# Fitting a minibinder to a spore coat protein U domain

The starting design is a 69-residue minibinder that lays one strand along the edge of a target sheet and a long helix across its face. The target is a spore coat protein U domain-containing protein from Sphingomonadales.

Target sequence: MGQKSKGLSTGKADISGKVEVTYISFPFAPFVSVEYQVLGTPPGFELRNTINTSIGTAWIKGTNAIITSYDYNRAISPMVKDGHSLFAAYSMPVSKKVRLTLYGIKGLSAGSPDVEAGAMFSLTL

Starting binder: GLIEVHIEFDIYEAPPFSLPPGGYNKLLLYRLFIEFRTKRRRKKRKRDREERVHRIIEIAEDYEEDHHN

The two are predicted to dock like this:
């Protein structure tokens, strides 16, 4: 049978909470998100609690959607730079039964930009 | 319009870790640990973004069904 886990943590866990609010007013759906994380710090290390925020919007037109956001991520250590990035996704039907979503992430941090792209396929029926 | 609120709580148990007594190079271990934790957090953020896209698409599909021509 499954393990029931409640309040058995002894202080070496990461705990996070996130609230995201989306206001849906076609053709737009702006959103804002805040996540706070408390890090379990091993002895001899110094970690910061962190805040991650996102602000952006979806634009929905017919069967197409564009989703964009700006993300801020506070680093877990003073030795690492905070993260700043842009996200964009484009979702569209490619046949009567298949939907394609393309997305990209562009890092805005000085000195070392991250670029990432991906795709998702979905069946619609 | 509609307002959607998504609330998420996560508890993530870190593996046991302690520096050995008289450790050889604490700065190296510190750097590696920070890099490892930073990479794991980046992966979680990517997954969160994908989940957000999924939720928004569901909203769009629900609306289209209700307003189908």
């Amino acid at each position: 049978m499954g393990q029931k886990s409640k309040g058995l943590s002894t202080g070496k866990a990461d705990i996070s909470g996130k609230v995201e609010v989306t206001y849906i007013s076609f053709p737009f759906a702006p959103f804002v998100s805040v996540e706070y994380q408390v890090l379990g710090t091993p002895p001899g290390f110094e970690l910061r609690n962190t805040i991650n925020t996102s602000i952006g919007t979806a634009w929905i037109k017919g069967t197409n959607a564009i989703i964009t956001s700006y993300d801020y991520n506070r680093a877990i250590s003073p030795m690492v730079k905070d993260g700043h990035s842009l996200f964009a996704a484009y979702s569209m039907p490619v046949s009567k039964k298949v939907r394609l979503t393309l997305y990209g992430i562009k890092g805005l941090s000085a000195g070392s930009p991250d670029v990432e792209a991906g795709a998702m396929f979905s069946l619609t029926l | 319009g509609l307002i959607e609120v998504h609330i998420e709580f996560d508890i993530y148990e870190a593996p046991p870790f302690s520096l050995p007594p008289g450790g050889y190079n604490k700065l190296l271990l510190y750097r590696l640990f920070i890099e490892f934790r930073t990479k794991r957090r980046r992966k979680k953020r990517k997954r969160d973004r994908e989940e957000r896209v999924h939720r928004i698409i569901e909203i769009a599909e629900d609306y289209e069904e209700d307003h189908h021509n």

The binder strand pairs through backbone hydrogen bonds with the target from K12 to I24. Early in the helix, binder Y30, F33 and I34 meet the target loops around F45 and I76. The helix's charged middle forms salt bridges, and farther along, binder V53 and I56 cover a hydrophobic patch around target I67.

Every structure here is computed, and every binding outcome is inferred from those models rather than measured. Each round mutates the running best, which changes only when a variant outranks it.

## The strand edge and neighboring loops

Q: In round 1, does L2E/F33Y weaken the predicted interaction with the target?

A: No, the modelled interaction tightens, and this variant becomes the running best. Binder Y33 keeps an aromatic ring against target F45 while trading target L47 for P42. Binder E2 loses leucine's packing against target I24 but keeps the backbone hydrogen bond. A better fit against the loops may explain the gain, though neither mutation is tested alone.

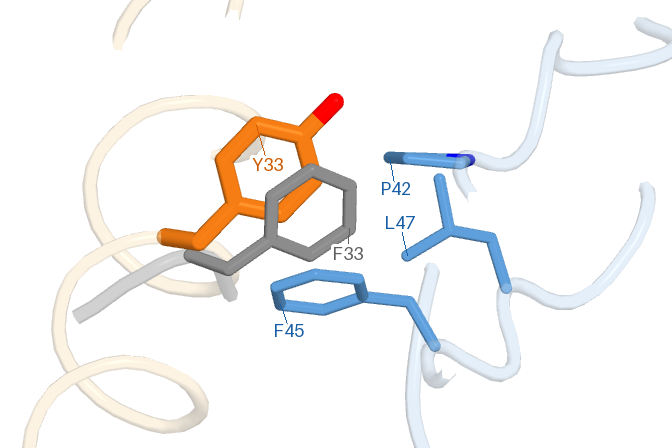
F33Y beside target P42, F45 and L47, with the old side chain gray, the new one orange and target residues blue. These views use one predicted model apiece and draw its polar contacts as dashes; the discussion ignores those that don't recur across predictions.

Q: In round 2, does I3F/R37H strengthen the binder's predicted hold?

A: No, computed binding stays roughly where it is, and the variant is set aside. Binder F3 reaches target V21 as well as Y23. Binder H37 rests against target I76, giving up arginine's salt bridge to target D14 and hydrogen bond to the G40 backbone. Added packing may offset the lost polar contacts.

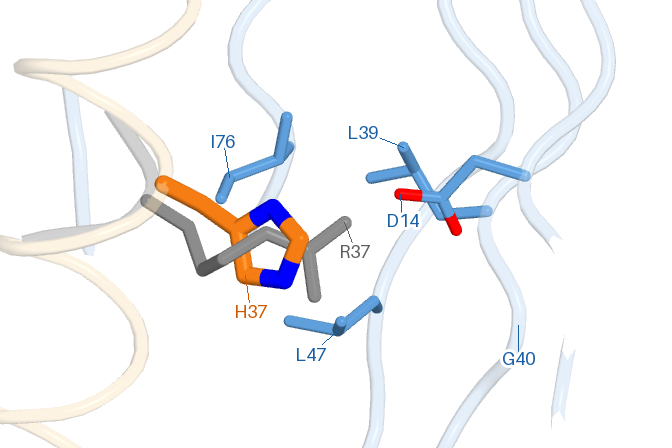
R37H among target D14, L39, G40, L47 and I76.

Q: In round 3, does D10E/K46H/E64Y leave predicted binding intact?

A: Yes, it is essentially untouched in the model, so the running best stands. Binder E10 still pairs with the target S16 backbone and avoids aspartate's close approach to the similarly charged target E35. Binder H46 gains a hydrogen bond to target Y103, and binder Y64 spreads from target G62 to include T63. These plausible additions bring no net benefit.

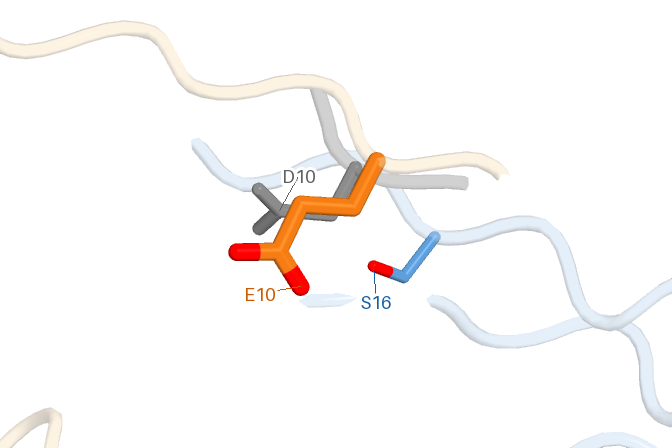
D10E beside target S16.

## The charged helix and the strand alongside

Q: For round 4, how would you classify the effect of R42P/R52Y on predicted affinity: enhancing, neutral or detrimental?

A: Detrimental, by a large predicted margin, and both mutations are dropped. In the running best, binder R42 contacts target G111 and P113, while binder R52 bridges to target E20 and lies against F31. The variant cannot be placed reliably, so its contacts are unknown. Proline lacks the amide hydrogen a helix needs and may distort this one, but the tyrosine could also contribute.

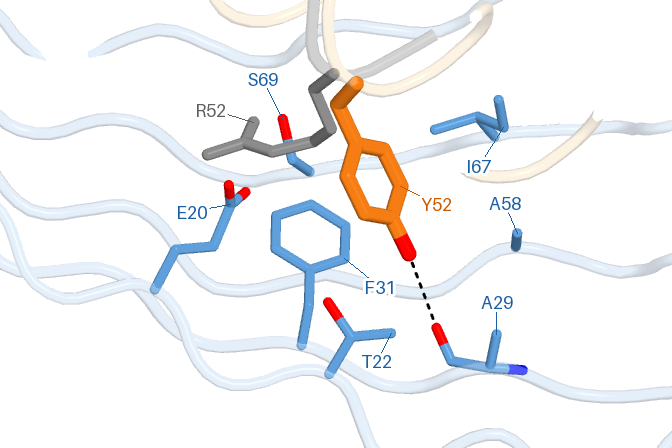
R52Y with target E20, F31, A58 and I67.

Q: In round 5, is I11T/R52M expected to be a stronger binder than the running best, or a weaker one?

A: Neither; it is predicted to bind equivalently and is not kept. Binder M52 loses the salt bridge to target E20 but nestles among target F31, I67 and F87, suggesting that flexible hydrophobic packing can replace the charge pair. Binder position 11 only grazes the target with either residue.

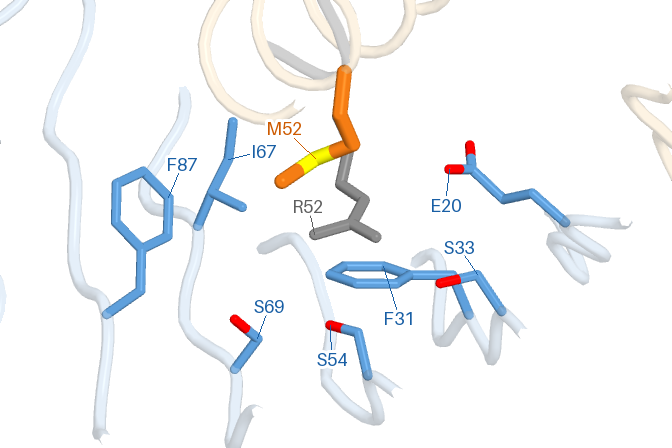
R52M among target E20, F31, I67 and F87.

Q: In round 6, could G1Q/I11V/R42A give the binder a tighter predicted hold?

A: No, the modelled hold stays similar, and nothing carries forward. Binder Q1 gains packing against target Y23 and S25, while binder V11 remains peripheral. Alanine at binder position 42 gives up the contacts with target G111 and P113. Those contacts therefore look dispensable, making their loss an unlikely explanation for round 4.

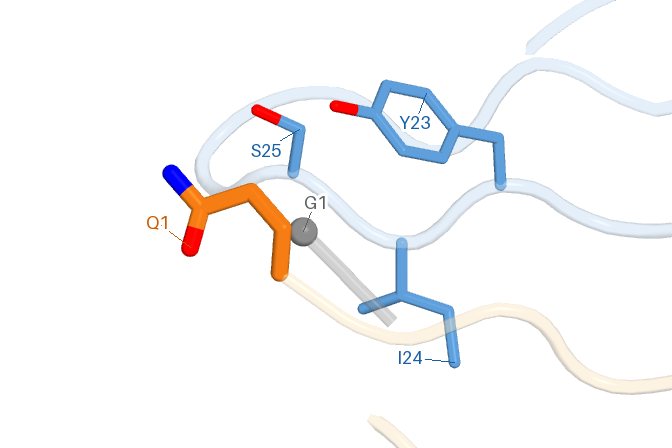
G1Q beside target Y23, I24 and S25.

Q: In round 7, does E2I/Y33W/R52T weaken the predicted interaction?

A: Yes, the computed interaction weakens, and the variant is discarded. Binder I2 preserves the strand pairing, but binder W33 loses target F45 while retaining P42. Binder T52 touches target I67, leaves F31, and makes a hydrogen bond to E20 in place of the salt bridge. Threonine may be too short to compensate as methionine appears to, although the lost aromatic contact could matter as much.

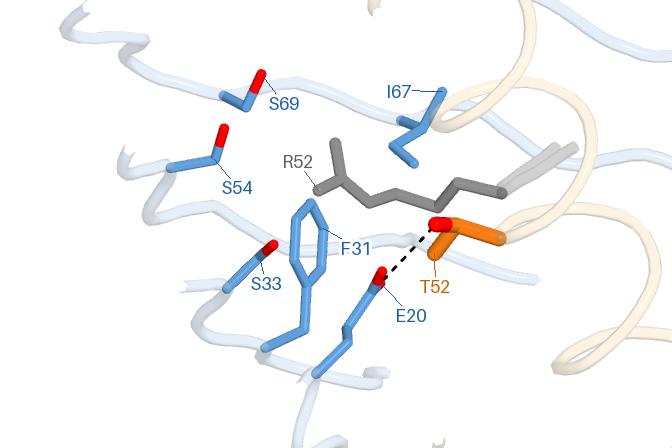
R52T among target E20, F31 and I67.

## The paired strand and the helix's flanking contacts

Q: In round 8, does E8M/Y12W/Y30D strengthen predicted binding?

A: No, modelled binding stays about level, leaving the running best in place. Binder M8 loses the salt bridge to target K18 but keeps the backbone pairing, and binder W12 adds packing against target D14. Binder D30 still meets target F45 and M79, without tyrosine's hydrogen bond to the target E46 backbone. The strand seems tolerant as long as its backbone stays paired.

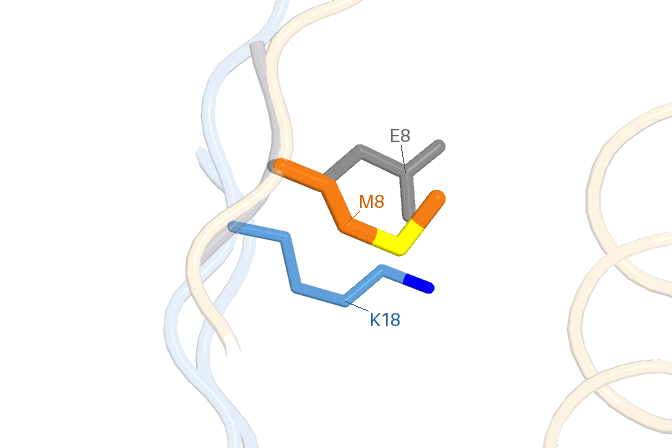
E8M beside target K18.

Q: In round 9, does E4P/R31K/E50K leave predicted binding intact?

A: Yes, it is computed to be virtually unchanged, and the mutations are not adopted. Proline cannot donate a backbone hydrogen bond, but its carbonyl can accept one, and binder P4 stays bonded to target T22 while packing against T22 and I24. Binder K31 keeps the contact with target M79, and binder K50 touches target Y103 in addition to M120.

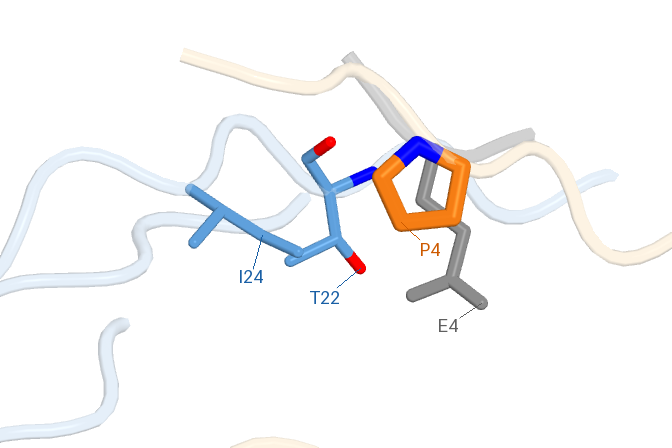
E4P beside target T22 and I24.

Q: In round 10, is the effect of R42N/E61T/Y63H on predicted affinity enhancing, neutral or detrimental?

A: Neutral in the model, so the running best remains. Binder H63 keeps a ring against target F26. Neither N42 nor T61 of the binder makes a lasting contact, but the original glutamate only brushes the target, and the arginine again appears expendable.

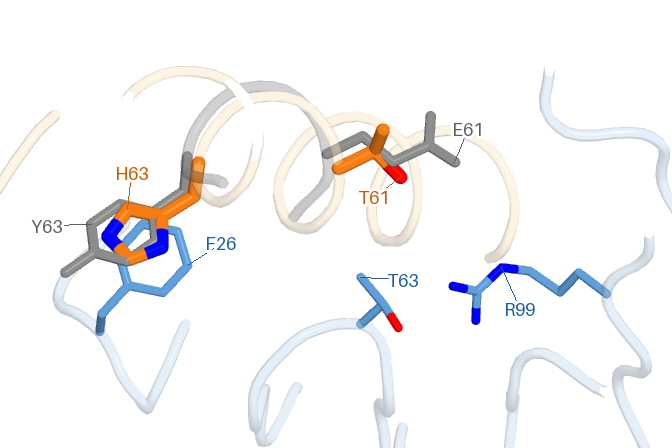
Y63H and E61T with target F26, T63 and R99.

Q: In round 11, which better describes D10I/I57L: a stronger predicted binder than the running best, or a weaker one?

A: Neither; its expected binding is equivalent, and it is set aside. Binder I10 keeps the backbone bond to target S16 and removes a negative charge near target E35. Binder L57 sits against target S91 and R99, as isoleucine does. As in round 3, easing the apparent repulsion yields no evident gain.

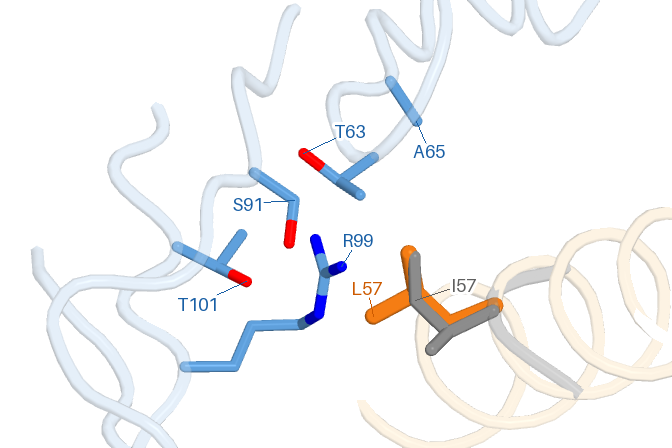
I57L among target A65, S91, R99 and T101.

Q: In round 12, could E4K/E13P/Y30Q tighten the predicted hold?

A: Yes, the modelled hold is tighter, and all three mutations join the running best. Binder K4 stays paired with target T22 and adds packing against I24, plausibly through lysine's long hydrocarbon stem. Binder Q30 keeps target F45, loses M79, and hydrogen-bonds to the backbone of target G44 instead of E46. Binder P13 hardly meets the target but might stiffen the strand's end. The gain cannot be assigned to one mutation.

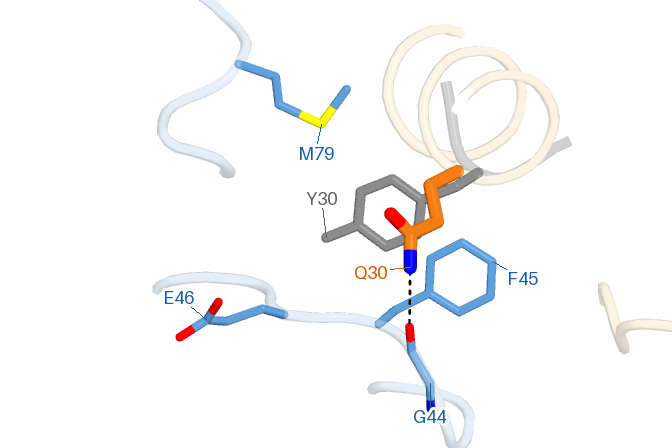
Y30Q among target G44, F45, E46 and M79.

## The sheet face and its rim

Q: In round 13, does E2L/E8Q/R49M weaken the predicted interaction?

A: No, the computed interaction is essentially unaffected, and the running best stands. Binder Q8 and M49 give up salt bridges to target K18 and D71, respectively, yet both lie against those residues. The methionine also preserves contact with target F87 and I105, suggesting that a long side chain can serve here without a charge. Binder L2 makes the same contacts with target I24 as the glutamate now does.

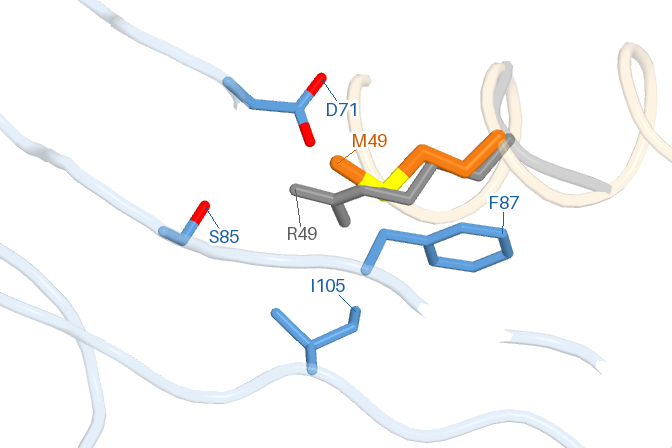
R49M among target D71, S85, F87 and I105.

Q: In round 14, does F17Y/E50I/E61W strengthen the binder's predicted grip?

A: No, expected binding is about the same, and the variant is not kept. Binder Y17 adds target P42, binder I50 adds target Y103, and binder W61 settles against target T63. Meanwhile, binder R41 and V53 lose contacts, which may cancel the extra packing.

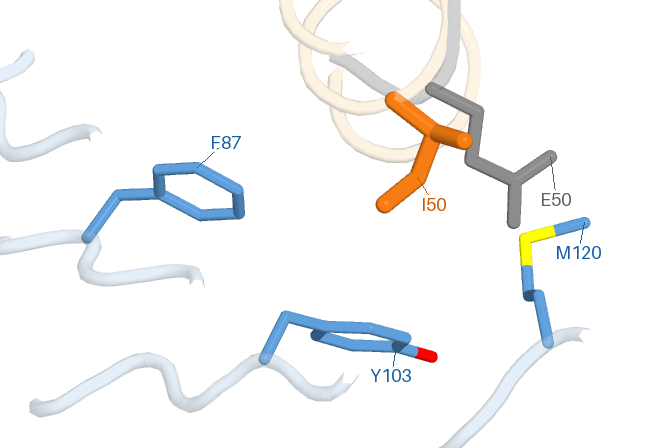
E50I among target F87, Y103 and M120.

Q: In round 15, does E8D/E50N/I56N leave predicted binding intact?

A: Yes, it is essentially untouched in the model, and nothing is adopted. The shorter binder D8 loses the salt bridge to target K18, while binder N50 stays against target M120. Binder N56 retains target A58 and I67 but loses I60. The contacts do not explain why a polar residue is tolerated on this hydrophobic patch.

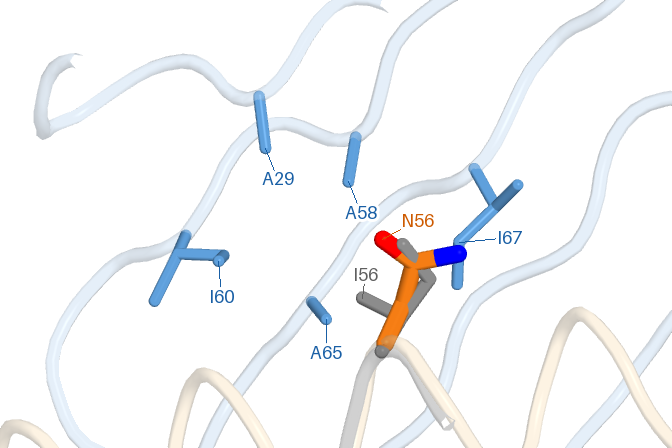
I56N among target A58, I60, A65 and I67.

Q: For round 16, would you class the predicted effect of E2W/E64T on affinity as enhancing, neutral or detrimental?

A: Neutral by prediction, so the running best is unchanged. Binder W2 keeps its contacts with target I24 and extends to F26, while binder T64 withdraws from target G62. These contacts at the rim may balance or simply matter little.

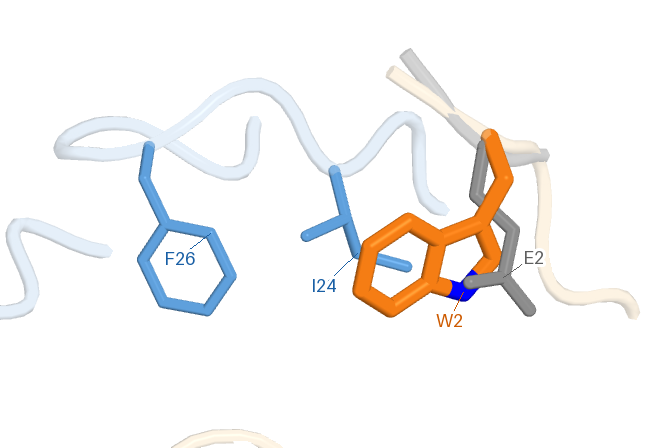
E2W beside target I24 and F26.

## The loop contacts and the salt bridges

Q: In round 17, is A14V/I34V predicted to be a stronger binder than the running best, or a weaker one?

A: A stronger binder in the model, and it becomes the running best. Both valines keep their predecessors' partners: target K12, A13 and G40 for binder V14, and target I76 and S77 for binder V34. Nearby, binder Y33 gains target L47, and binder Q30 shifts from target G44 and F45 to E46. The loops may fit more snugly, but the mutated residues' own contacts do not explain the gain.

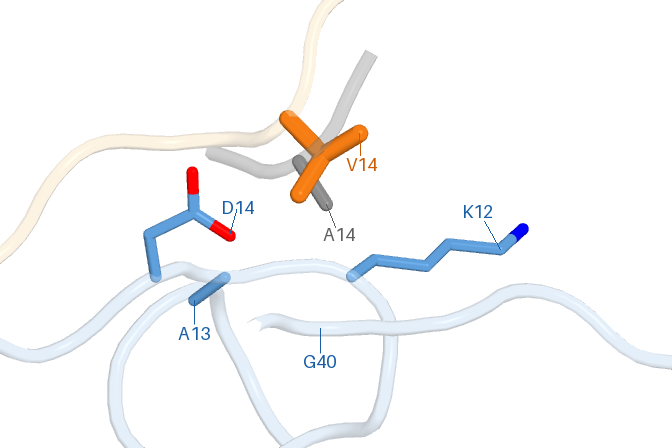
A14V among target K12, A13, D14 and G40.

Q: In round 18, could K44R/R55P give the binder a tighter predicted hold?

A: No, the computed hold is looser, and the variant is dropped. Binder R44 loses lysine's salt bridge to target E35, and binder P55 loses arginine's bridge to target E20. The bridges from binder E8 and D48 to target K18 also disappear. Proline may disturb the helix and its charge network, though its effect is not separated from that of K44R.

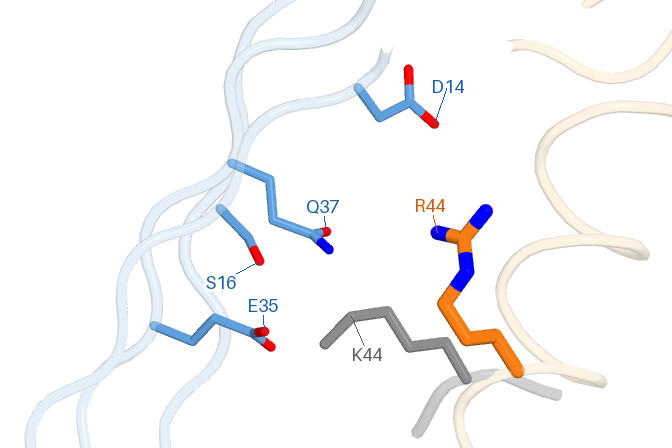
K44R among target D14, S16, E35 and Q37.

## The whole interface

The overall best is the round 17 design, which carries L2E/E4K/E13P/A14V/Y30Q/F33Y/I34V and is predicted to bind far better than the start.

Final binder: GEIKVHIEFDIYPVPPFSLPPGGYNKLLLQRLYVEFRTKRRRKKRKRDREERVHRIIEIAEDYEEDHHN

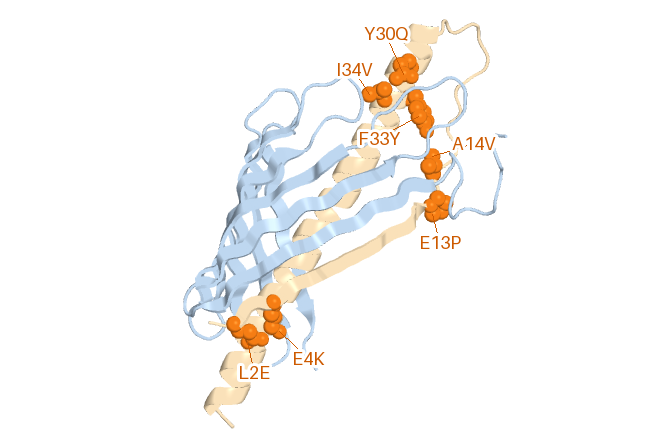
The final complex, with the target pale blue, the binder pale orange and side chains that differ from the start as orange spheres.

The predictions favor a binder strand whose even positions, from 2 to 14, pair with the target backbone from I24 to K12. Side chains along it can vary widely. Against the target loops, the favored combination is binder V14, a hydrogen-bonding Q30, an aromatic Y33 that reaches target F45, and a compact hydrophobic V34, although none is tested alone.

Across the sheet, the models favor an unbroken helix with complementary charges: binder R37 and R41 near target D14, binder K44 near target E35, binder D48 near target K18, and binder R55 near target E20. Binder positions 49 and 52 suit long, flexible side chains, either arginine or methionine. Binder V53, I56 and I59 supply hydrophobic packing, though position 56 also tolerates asparagine.

The changes to avoid, each seen only alongside other mutations, are proline within the helix, losing several salt bridges together with K44R, and combining tryptophan at binder position 33 with threonine at 52. Simply adding larger aromatic groups around the rim brings no predicted advantage.